# Point mutations in a nanobody designed against a Sphingopyxis helix-destabilizing protein

The target was the helix-destabilizing protein from Sphingopyxis.

Target sequence: MKQKADFIITGRIGKIDAKEKVAHIDVATKYPYKDKDDNWKDRTVWNRVTLFKKQHERVTEIGVGDLVTFEGRVGQSSYERNGVRHYNVDLTVNDFTIERRKGEQATTTNDTPPAEDDDHVPF

Starting nanobody sequence: QVQLVESGGGLVQPGGSLRLSCVASGFDIEFYEINWFRQAPGKEREFVAGVNLLFDTIYYADSVKGRFTVSRDDAKNTVYLQMNSLKPEDTGVYYCKREGTFSEPPLWGQGTQVTVSS

Predicted starting complex, target first:
Amino acid sequence: MKQKADFIITGRIGKIDAKEKVAHIDVATKYPYKDKDDNWKDRTVWNRVTLFKKQHERVTEIGVGDLVTFEGRVGQSSYERNGVRHYNVDLTVNDFTIERRKGEQATTTNDTPPAEDDDHVPF
Amino acid sequence: QVQLVESGGGLVQPGGSLRLSCVASGFDIEFYEINWFRQAPGKEREFVAGVNLLFDTIYYADSVKGRFTVSRDDAKNTVYLQMNSLKPEDTGVYYCKREGTFSEPPLWGQGTQVTVSS
Repeated sequence: MKQKADFIITGRIGKIDAKEKVAHIDVATKYPYKDKDDNWKDRTVWNRVTLFKKQHERVTEIGVGDLVTFEGRVGQSSYERNGVRHYNVDLTVNDFTIERRKGEQATTTNDTPPAEDDDHVPF
Repeated sequence: QVQLVESGGGLVQPGGSLRLSCVASGFDIEFYEINWFRQAPGKEREFVAGVNLLFDTIYYADSVKGRFTVSRDDAKNTVYLQMNSLKPEDTGVYYCKREGTFSEPPLWGQGTQVTVSS
């Protein structure tokens, strides 16, 4: 069996830090949850993904606020500083797809159930 | 330097109205969640209302729904809290907060006093 450690993250881009050979992208994903008063709310979950090589060359295709699906490989790394071990989650992008530009309305395609809405926010 | 500055507080009678402003400097509010909290003396800060401008979502605490409205003016980099039908229990210091992101910590304003008293 081929070994895998993969991730898939769909979310809106909150920040792009593009350097000469690498780009870091902060991605916000909205999740519903119930608060302590039993009300449905949204929580923002942040992940940083990294683009190298071919995917880095494509970083100009995306902008802050775009809805993008990233897929790639997940790993952890660590380092020691001042006697303390620090851990990182490394999310390295293999490919991405722009699902919607900032400001575009969701279409009523068969990709998403015809939900009336959770809180009047389109998909 | 990034900061948030609240204004528009004051003394108002029950049933009155106030509009609070939260002016941001050093960053664009368009890409952040901006929330209003309030704190009465001797109590913890409680969420009041907010907007996540990245997702275009607006939230209200149950105690203020129908009375308070969040809005924004992107050109002035400002979030507003329109407070109508004010009650004595709305009294407190109102703070705006920019919620943290992956790379940025949360940011608080210094607050503006709202007093609802006859």

All structures and binding outcomes described here were computed by a model, and none was measured.

## 1. F to Y at position 102

Mutating F to Y at position 102, in CDR3, left predicted binding about level with the starting design, which served as the initial reference. Both rings lay against target D26, W46, N47 and R48. The added hydroxyl brought no evident benefit, even though the variant gained a backbone hydrogen bond between binder L54 and target R12. The mutation was not kept.

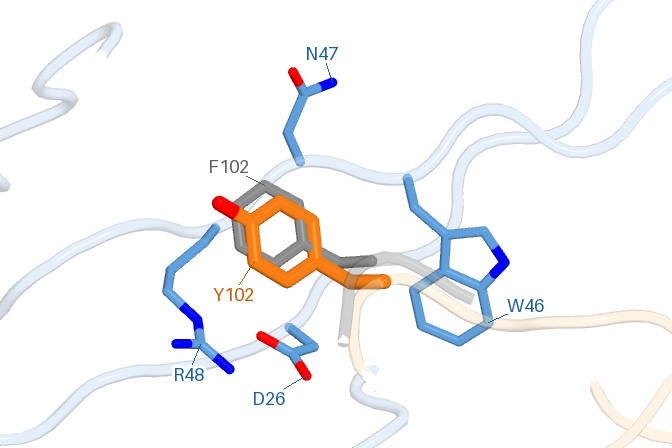
F to Y at binder position 102, with the old side chain in gray, the new one in orange and target D26, W46, N47 and R48 in blue. Each close-up shows one of several predicted models, with close polar atoms joined by dashes; a bond that most other predictions lack is treated as absent in the text.

## 2. F to Y at position 31

Mutating F to Y at position 31, in CDR1, gave a better predicted binder, which became the reference. The phenylalanine had rested on target V64, whereas the tyrosine reached both V64 and K102. Elsewhere, binder Y59 gained contact with target K41. Tyrosine may have suited this site by offering a ring to the nonpolar valine and a polar tip near the lysine.

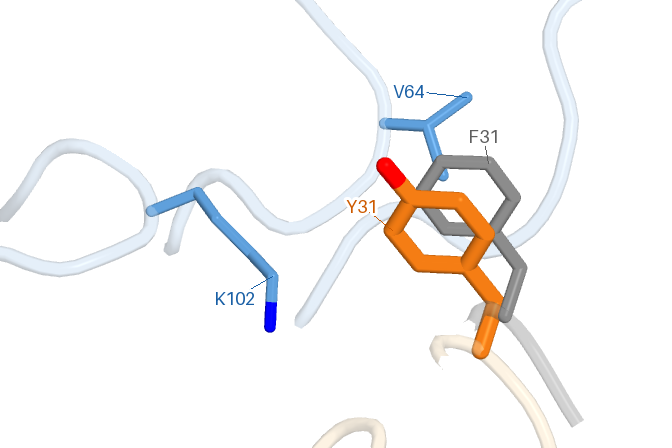
F to Y at binder position 31, with target V64 and K102.

## 3. F to Q at position 55

With F to Q at position 55, in CDR2, predicted binding was far weaker, and the reference stood. F55 had lain across target R12, A28, T29 and K30, but the variant could not be placed reliably. Arginine and lysine have long hydrocarbon stems beneath their charges, so this patch probably suited a broad, nonpolar ring better than a flexible amide.

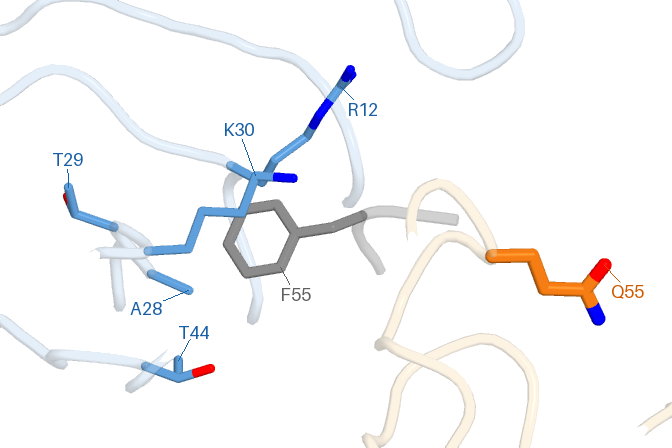
F to Q at binder position 55, with the variant superimposed on the earlier design's pose beside target R12, A28, T29, K30 and T44.

## 4. Y to D at position 31

The mutation of Y to D at position 31 was expected to reduce affinity greatly and was discarded. Aspartate traded the ring's packing against target V64 and K102 for a salt bridge to K102. Binder E30 also lost its packing against that lysine, while binder L54 shifted its packing from target R12 to W46 and gained a backbone hydrogen bond to R12. A charge pair apparently could not make up for the aromatic surface.

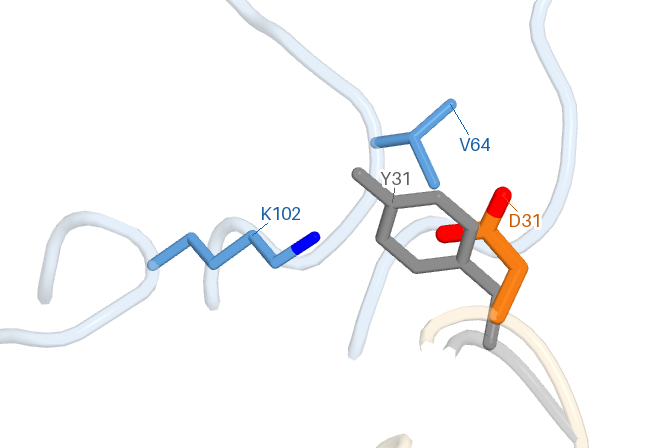
Y to D at binder position 31, with target V64 and K102.

## 5. E to A at position 30

Changing E to A at position 30, in CDR1, made little difference to predicted binding, so the reference was retained. The glutamate had leaned against target K102, which alanine only grazed. That contact seemed to contribute little, perhaps because a flexible, charged side chain is about as comfortable in water as at the interface.

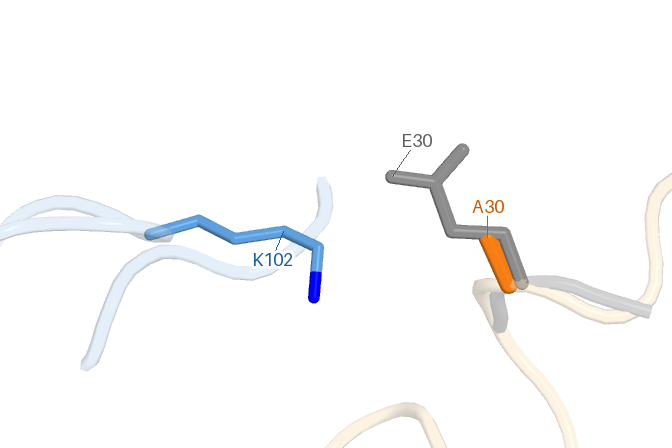
E to A at binder position 30, with target K102.

## 6. N to D at position 35

The mutation of N to D at position 35 was neither favored nor disfavored by the calculation and was not adopted. Asparagine had made only marginal contact with target K41, and aspartate had no consistent partner on the target. The new negative charge thus found no lasting salt bridge with the lysine.

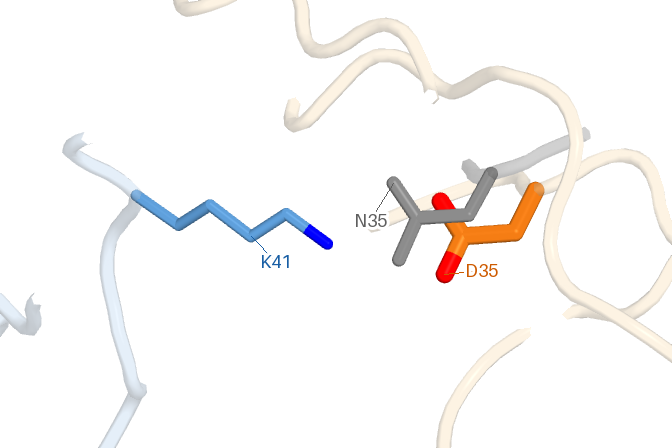
N to D at binder position 35, with target K41.

## 7. F to L at position 102

Changing F to L at position 102 produced a predicted binder comparable to the reference, which stayed in place. Leucine preserved the packing against target D26, W46 and R48 but gave up that with N47. An aromatic ring therefore appeared dispensable here, provided a sizeable hydrophobic side chain covered most of the same surface.

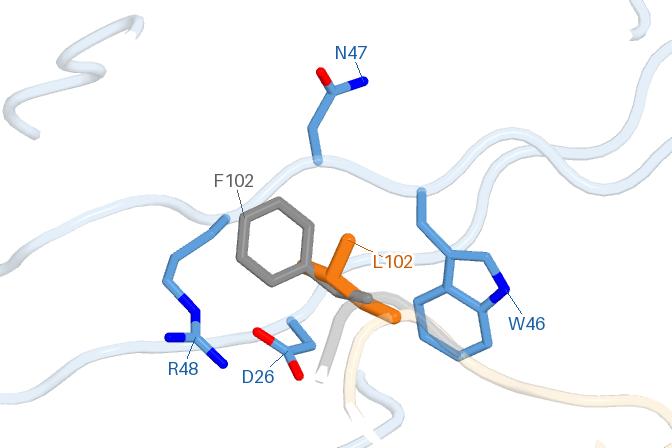
F to L at binder position 102, with target D26, W46, N47 and R48.

## 8. E to D at position 30

With E to D at position 30, affinity was expected to stay about the same, and the reference was unchanged. The shorter acid scarcely reached target K102, against which glutamate had rested. As with alanine, loosening this contact carried no apparent cost.

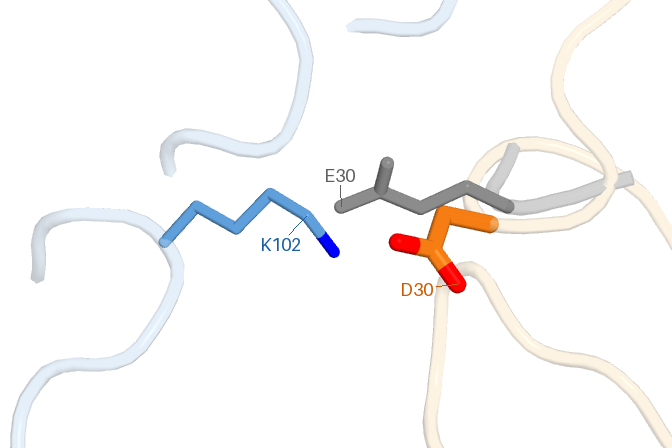
E to D at binder position 30, with target K102.

## 9. N to H at position 52

Mutating N to H at position 52, in CDR2, made the nanobody less likely to bind, by the model, so N52 was retained. Histidine formed a hydrogen bond to target T44, which asparagine only brushed in the reference. However, binder Y31 lost its packing against target K102. The larger side chain may have gained its bond at the expense of the fit elsewhere.

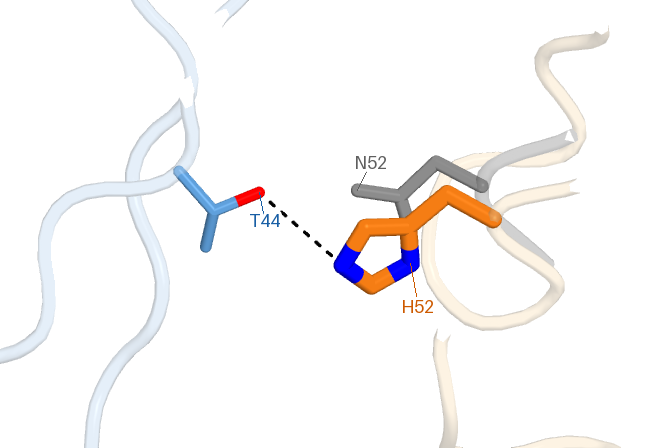
N to H at binder position 52, with target T44.

## 10. T to Y at position 101

The mutation of T to Y at position 101, in CDR3, was strongly disfavored by the calculation and was dropped. Threonine had sat against target W46. The variant had no dependable modelled pose, so its contacts could not explain the result. One possibility was that a space suited to a small, branched side chain could not accommodate a ring.

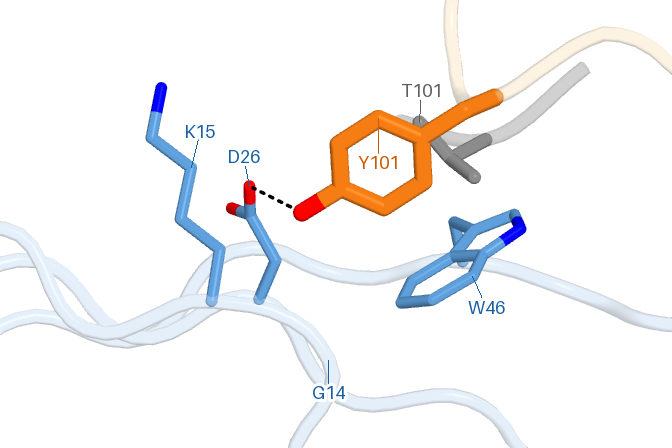
T to Y at binder position 101, with target G14, K15, D26 and W46.

## 11. L to G at position 53

The mutation of L to G at position 53, in CDR2, was expected to enhance affinity, and it joined Y31 in the new reference. Neither leucine nor glycine made persistent contact with the target, but nearby binder F55 extended its packing to target T44. The benefit was probably indirect: glycine permits backbone angles that leucine does not, which may have let the loop seat F55 more fully.

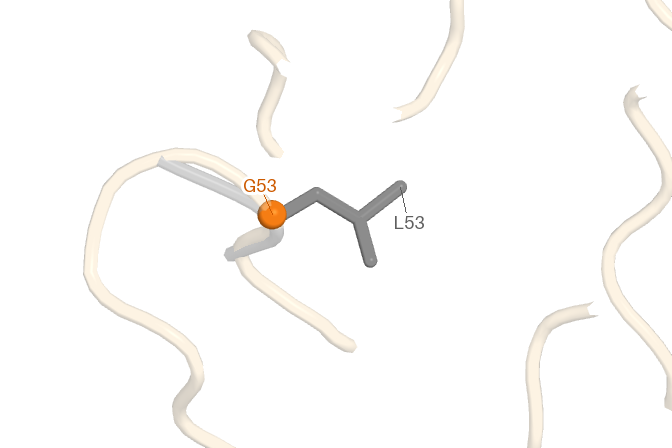
L to G at binder position 53, with no target residue near enough to be drawn.

## 12. F to Y at position 102

Changing F to Y at position 102, now alongside Y31 and G53, again left predicted binding essentially unchanged and was not carried forward. Either ring contacted target D26, W46, N47 and R48. The agreement with the first trial suggested that this surface tolerated the hydroxyl without rewarding it.

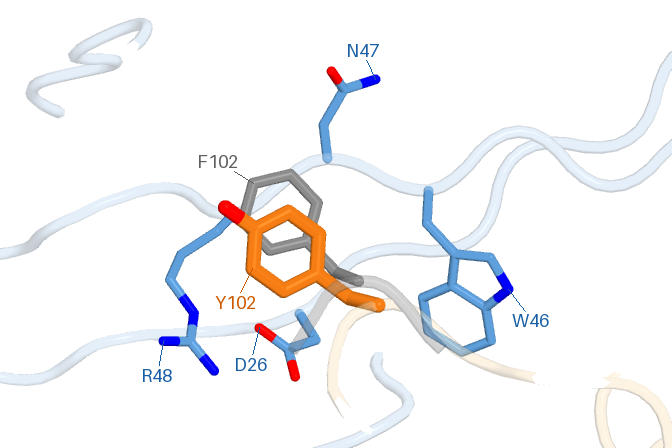
F to Y at binder position 102, with target D26, W46, N47 and R48.

## 13. G to P at position 100

With G to P at position 100, in CDR3, the nanobody was about as likely to bind, by the model, and glycine was kept. Both residues only skimmed target W46. Proline restricts the backbone, so the result suggested that the modelled loop did not depend on glycine's flexibility at this position.

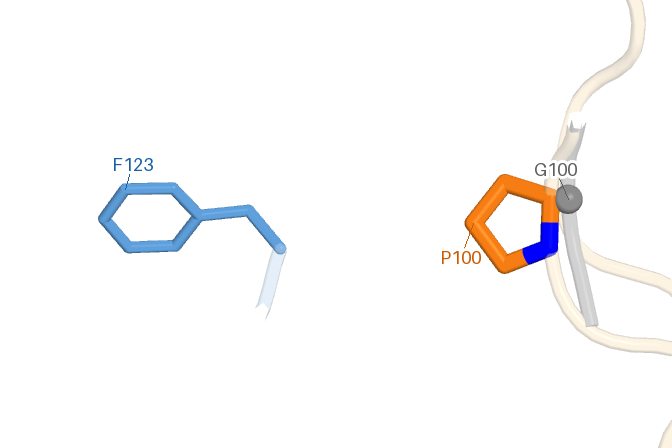
G to P at binder position 100, with target F123.

## 14. E to A at position 30

Mutating E to A at position 30, this time in the presence of G53, had no appreciable effect on predicted binding, and the reference stood. Here E30 both lay against target K102 and formed a salt bridge with it, whereas alanine hardly reached it. Even the salt bridge thus seemed expendable, possibly because the cost of stripping water from the charges offset their attraction.

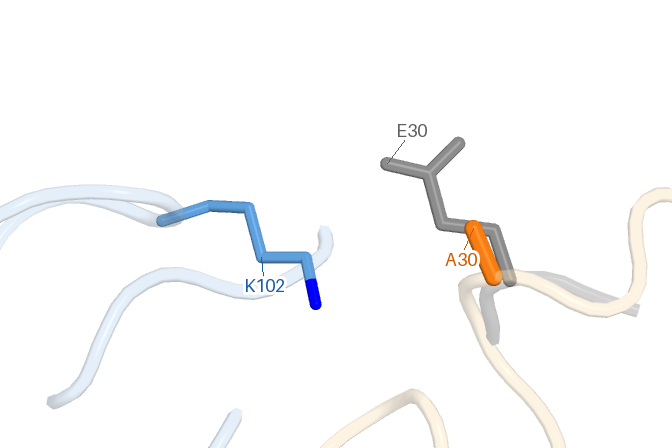
E to A at binder position 30, with target K102.

## 15. L to N at position 54

Changing L to N at position 54, in CDR2, gave a far poorer predicted binder, which was set aside. Leucine had rested against target R12, and the model found no convincing arrangement for the variant complex. Asparagine is close to leucine in size but polar, so the loss of nonpolar contact with the arginine was a plausible cause.

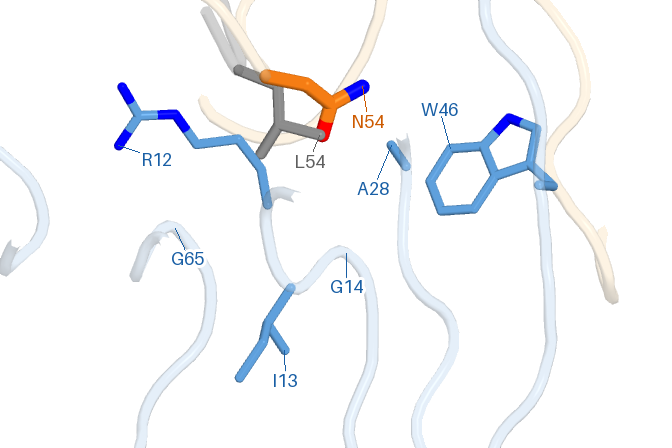
L to N at binder position 54, with target R12, I13, G14, A28, W46 and G65.

## 16. Y to R at position 59

With Y to R at position 59, in CDR2, predicted binding was weaker, and tyrosine was retained. Y59 had lain against target K41 and D42 and formed a hydrogen bond to D42, whereas arginine held no stable contact. Elsewhere, binder S103 gained a hydrogen bond to target D26, and binder E46 no longer sat close to the like-charged target D37, but these changes did not compensate. Repulsion from K41 may have kept arginine from pairing with D42.

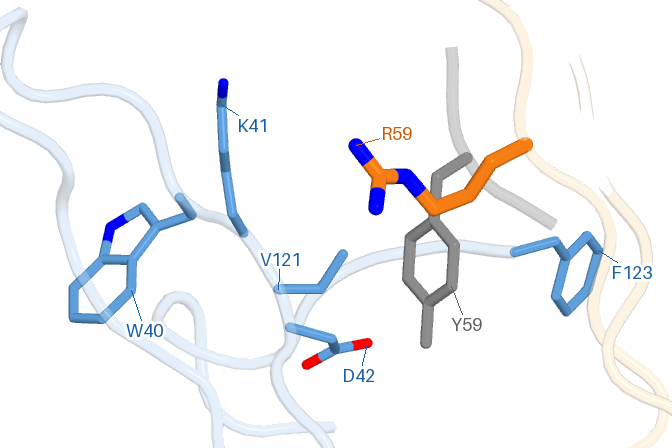
Y to R at binder position 59, with target W40, K41, D42, V121 and F123.

## 17. L to Y at position 54

Mutating L to Y at position 54 made the nanobody much less likely to bind, by the model, and the reference was kept. Leucine had contacted target R12, but the tyrosine variant's position on the target was uncertain. The ring may have been too bulky or its hydroxyl poorly accommodated. Together with the asparagine result, this suggested a need for both moderate size and nonpolar character.

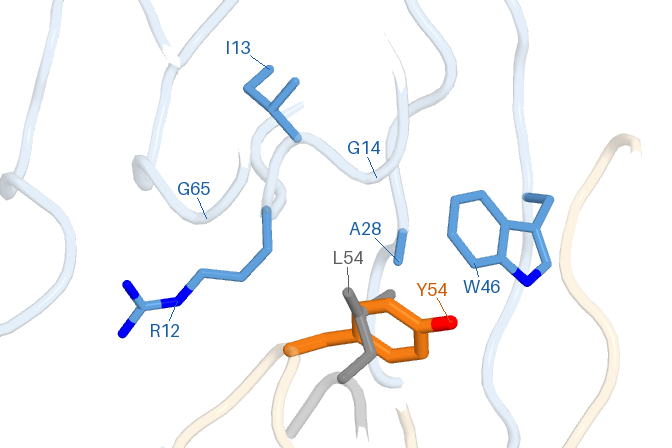
L to Y at binder position 54, with target R12, I13, G14, A28, W46 and G65.

## 18. E to D at position 30

Changing E to D at position 30, now with G53 present, left expected affinity much as it was and was not adopted. This time aspartate preserved both the packing and the salt bridge with target K102. Across the trials at this position, keeping or losing those contacts made little difference to the prediction.

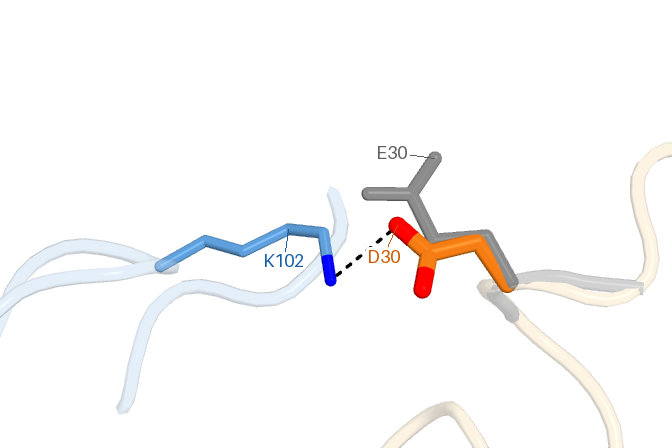
E to D at binder position 30, with target K102.

## The final design and what the target wanted from a binder

The best design overall was the reference established in trial 11, carrying F to Y at position 31 and L to G at position 53. Its predicted binding was far stronger than that of the starting nanobody, and its interface was modelled with confidence.

Final sequence: QVQLVESGGGLVQPGGSLRLSCVASGFDIEYYEINWFRQAPGKEREFVAGVNGLFDTIYYADSVKGRFTVSRDDAKNTVYLQMNSLKPEDTGVYYCKREGTFSEPPLWGQGTQVTVSS

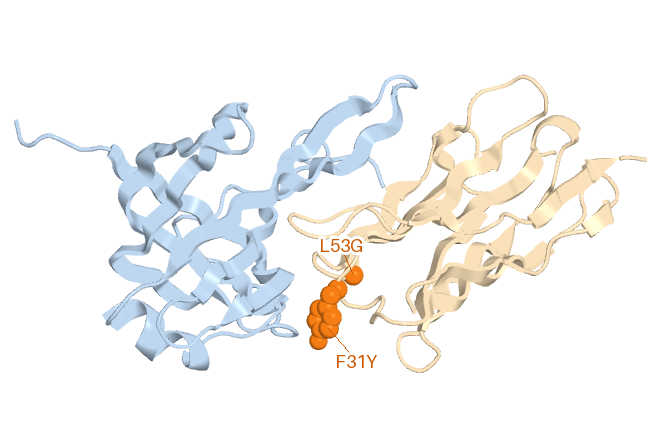
The whole final complex, with the target in pale blue, the binder in pale orange and the side chains that differ from the start as orange spheres.

The predictions favored an interface carried by well-fitted side chains at binder positions 31, 54, 55, 59 and 101, even though many of their target partners were charged. In CDR2, they favored leucine at 54 against target R12, phenylalanine at 55 across target R12, A28, T29, K30 and T44, and tyrosine at 59 against target K41 and D42. Glycine was preferred to leucine at 53, probably for its effect on the loop. In CDR1, tyrosine was the best residue tried at 31, where it spanned target V64 and K102. In CDR3, the small threonine at 101 suited target W46, while binder position 102 covered the surface around target D26, W46 and R48 and accepted phenylalanine, tyrosine or leucine.

The calculation was indifferent to the mutations tried at binder positions 30, 35 and 100. In the framework, F47 lay against target K41, D62 made a backbone hydrogen bond with target N39, and E46 sat near the like-charged target D37, but none of these positions was varied.

The predictions argued against putting polar or charged residues in place of the packing side chains, as with D31, N54, Q55 and R59 in the binder, and against added bulk, as with H52, Y54 and Y101. They favored preserving the packing over gaining a hydrogen bond or salt bridge at its expense.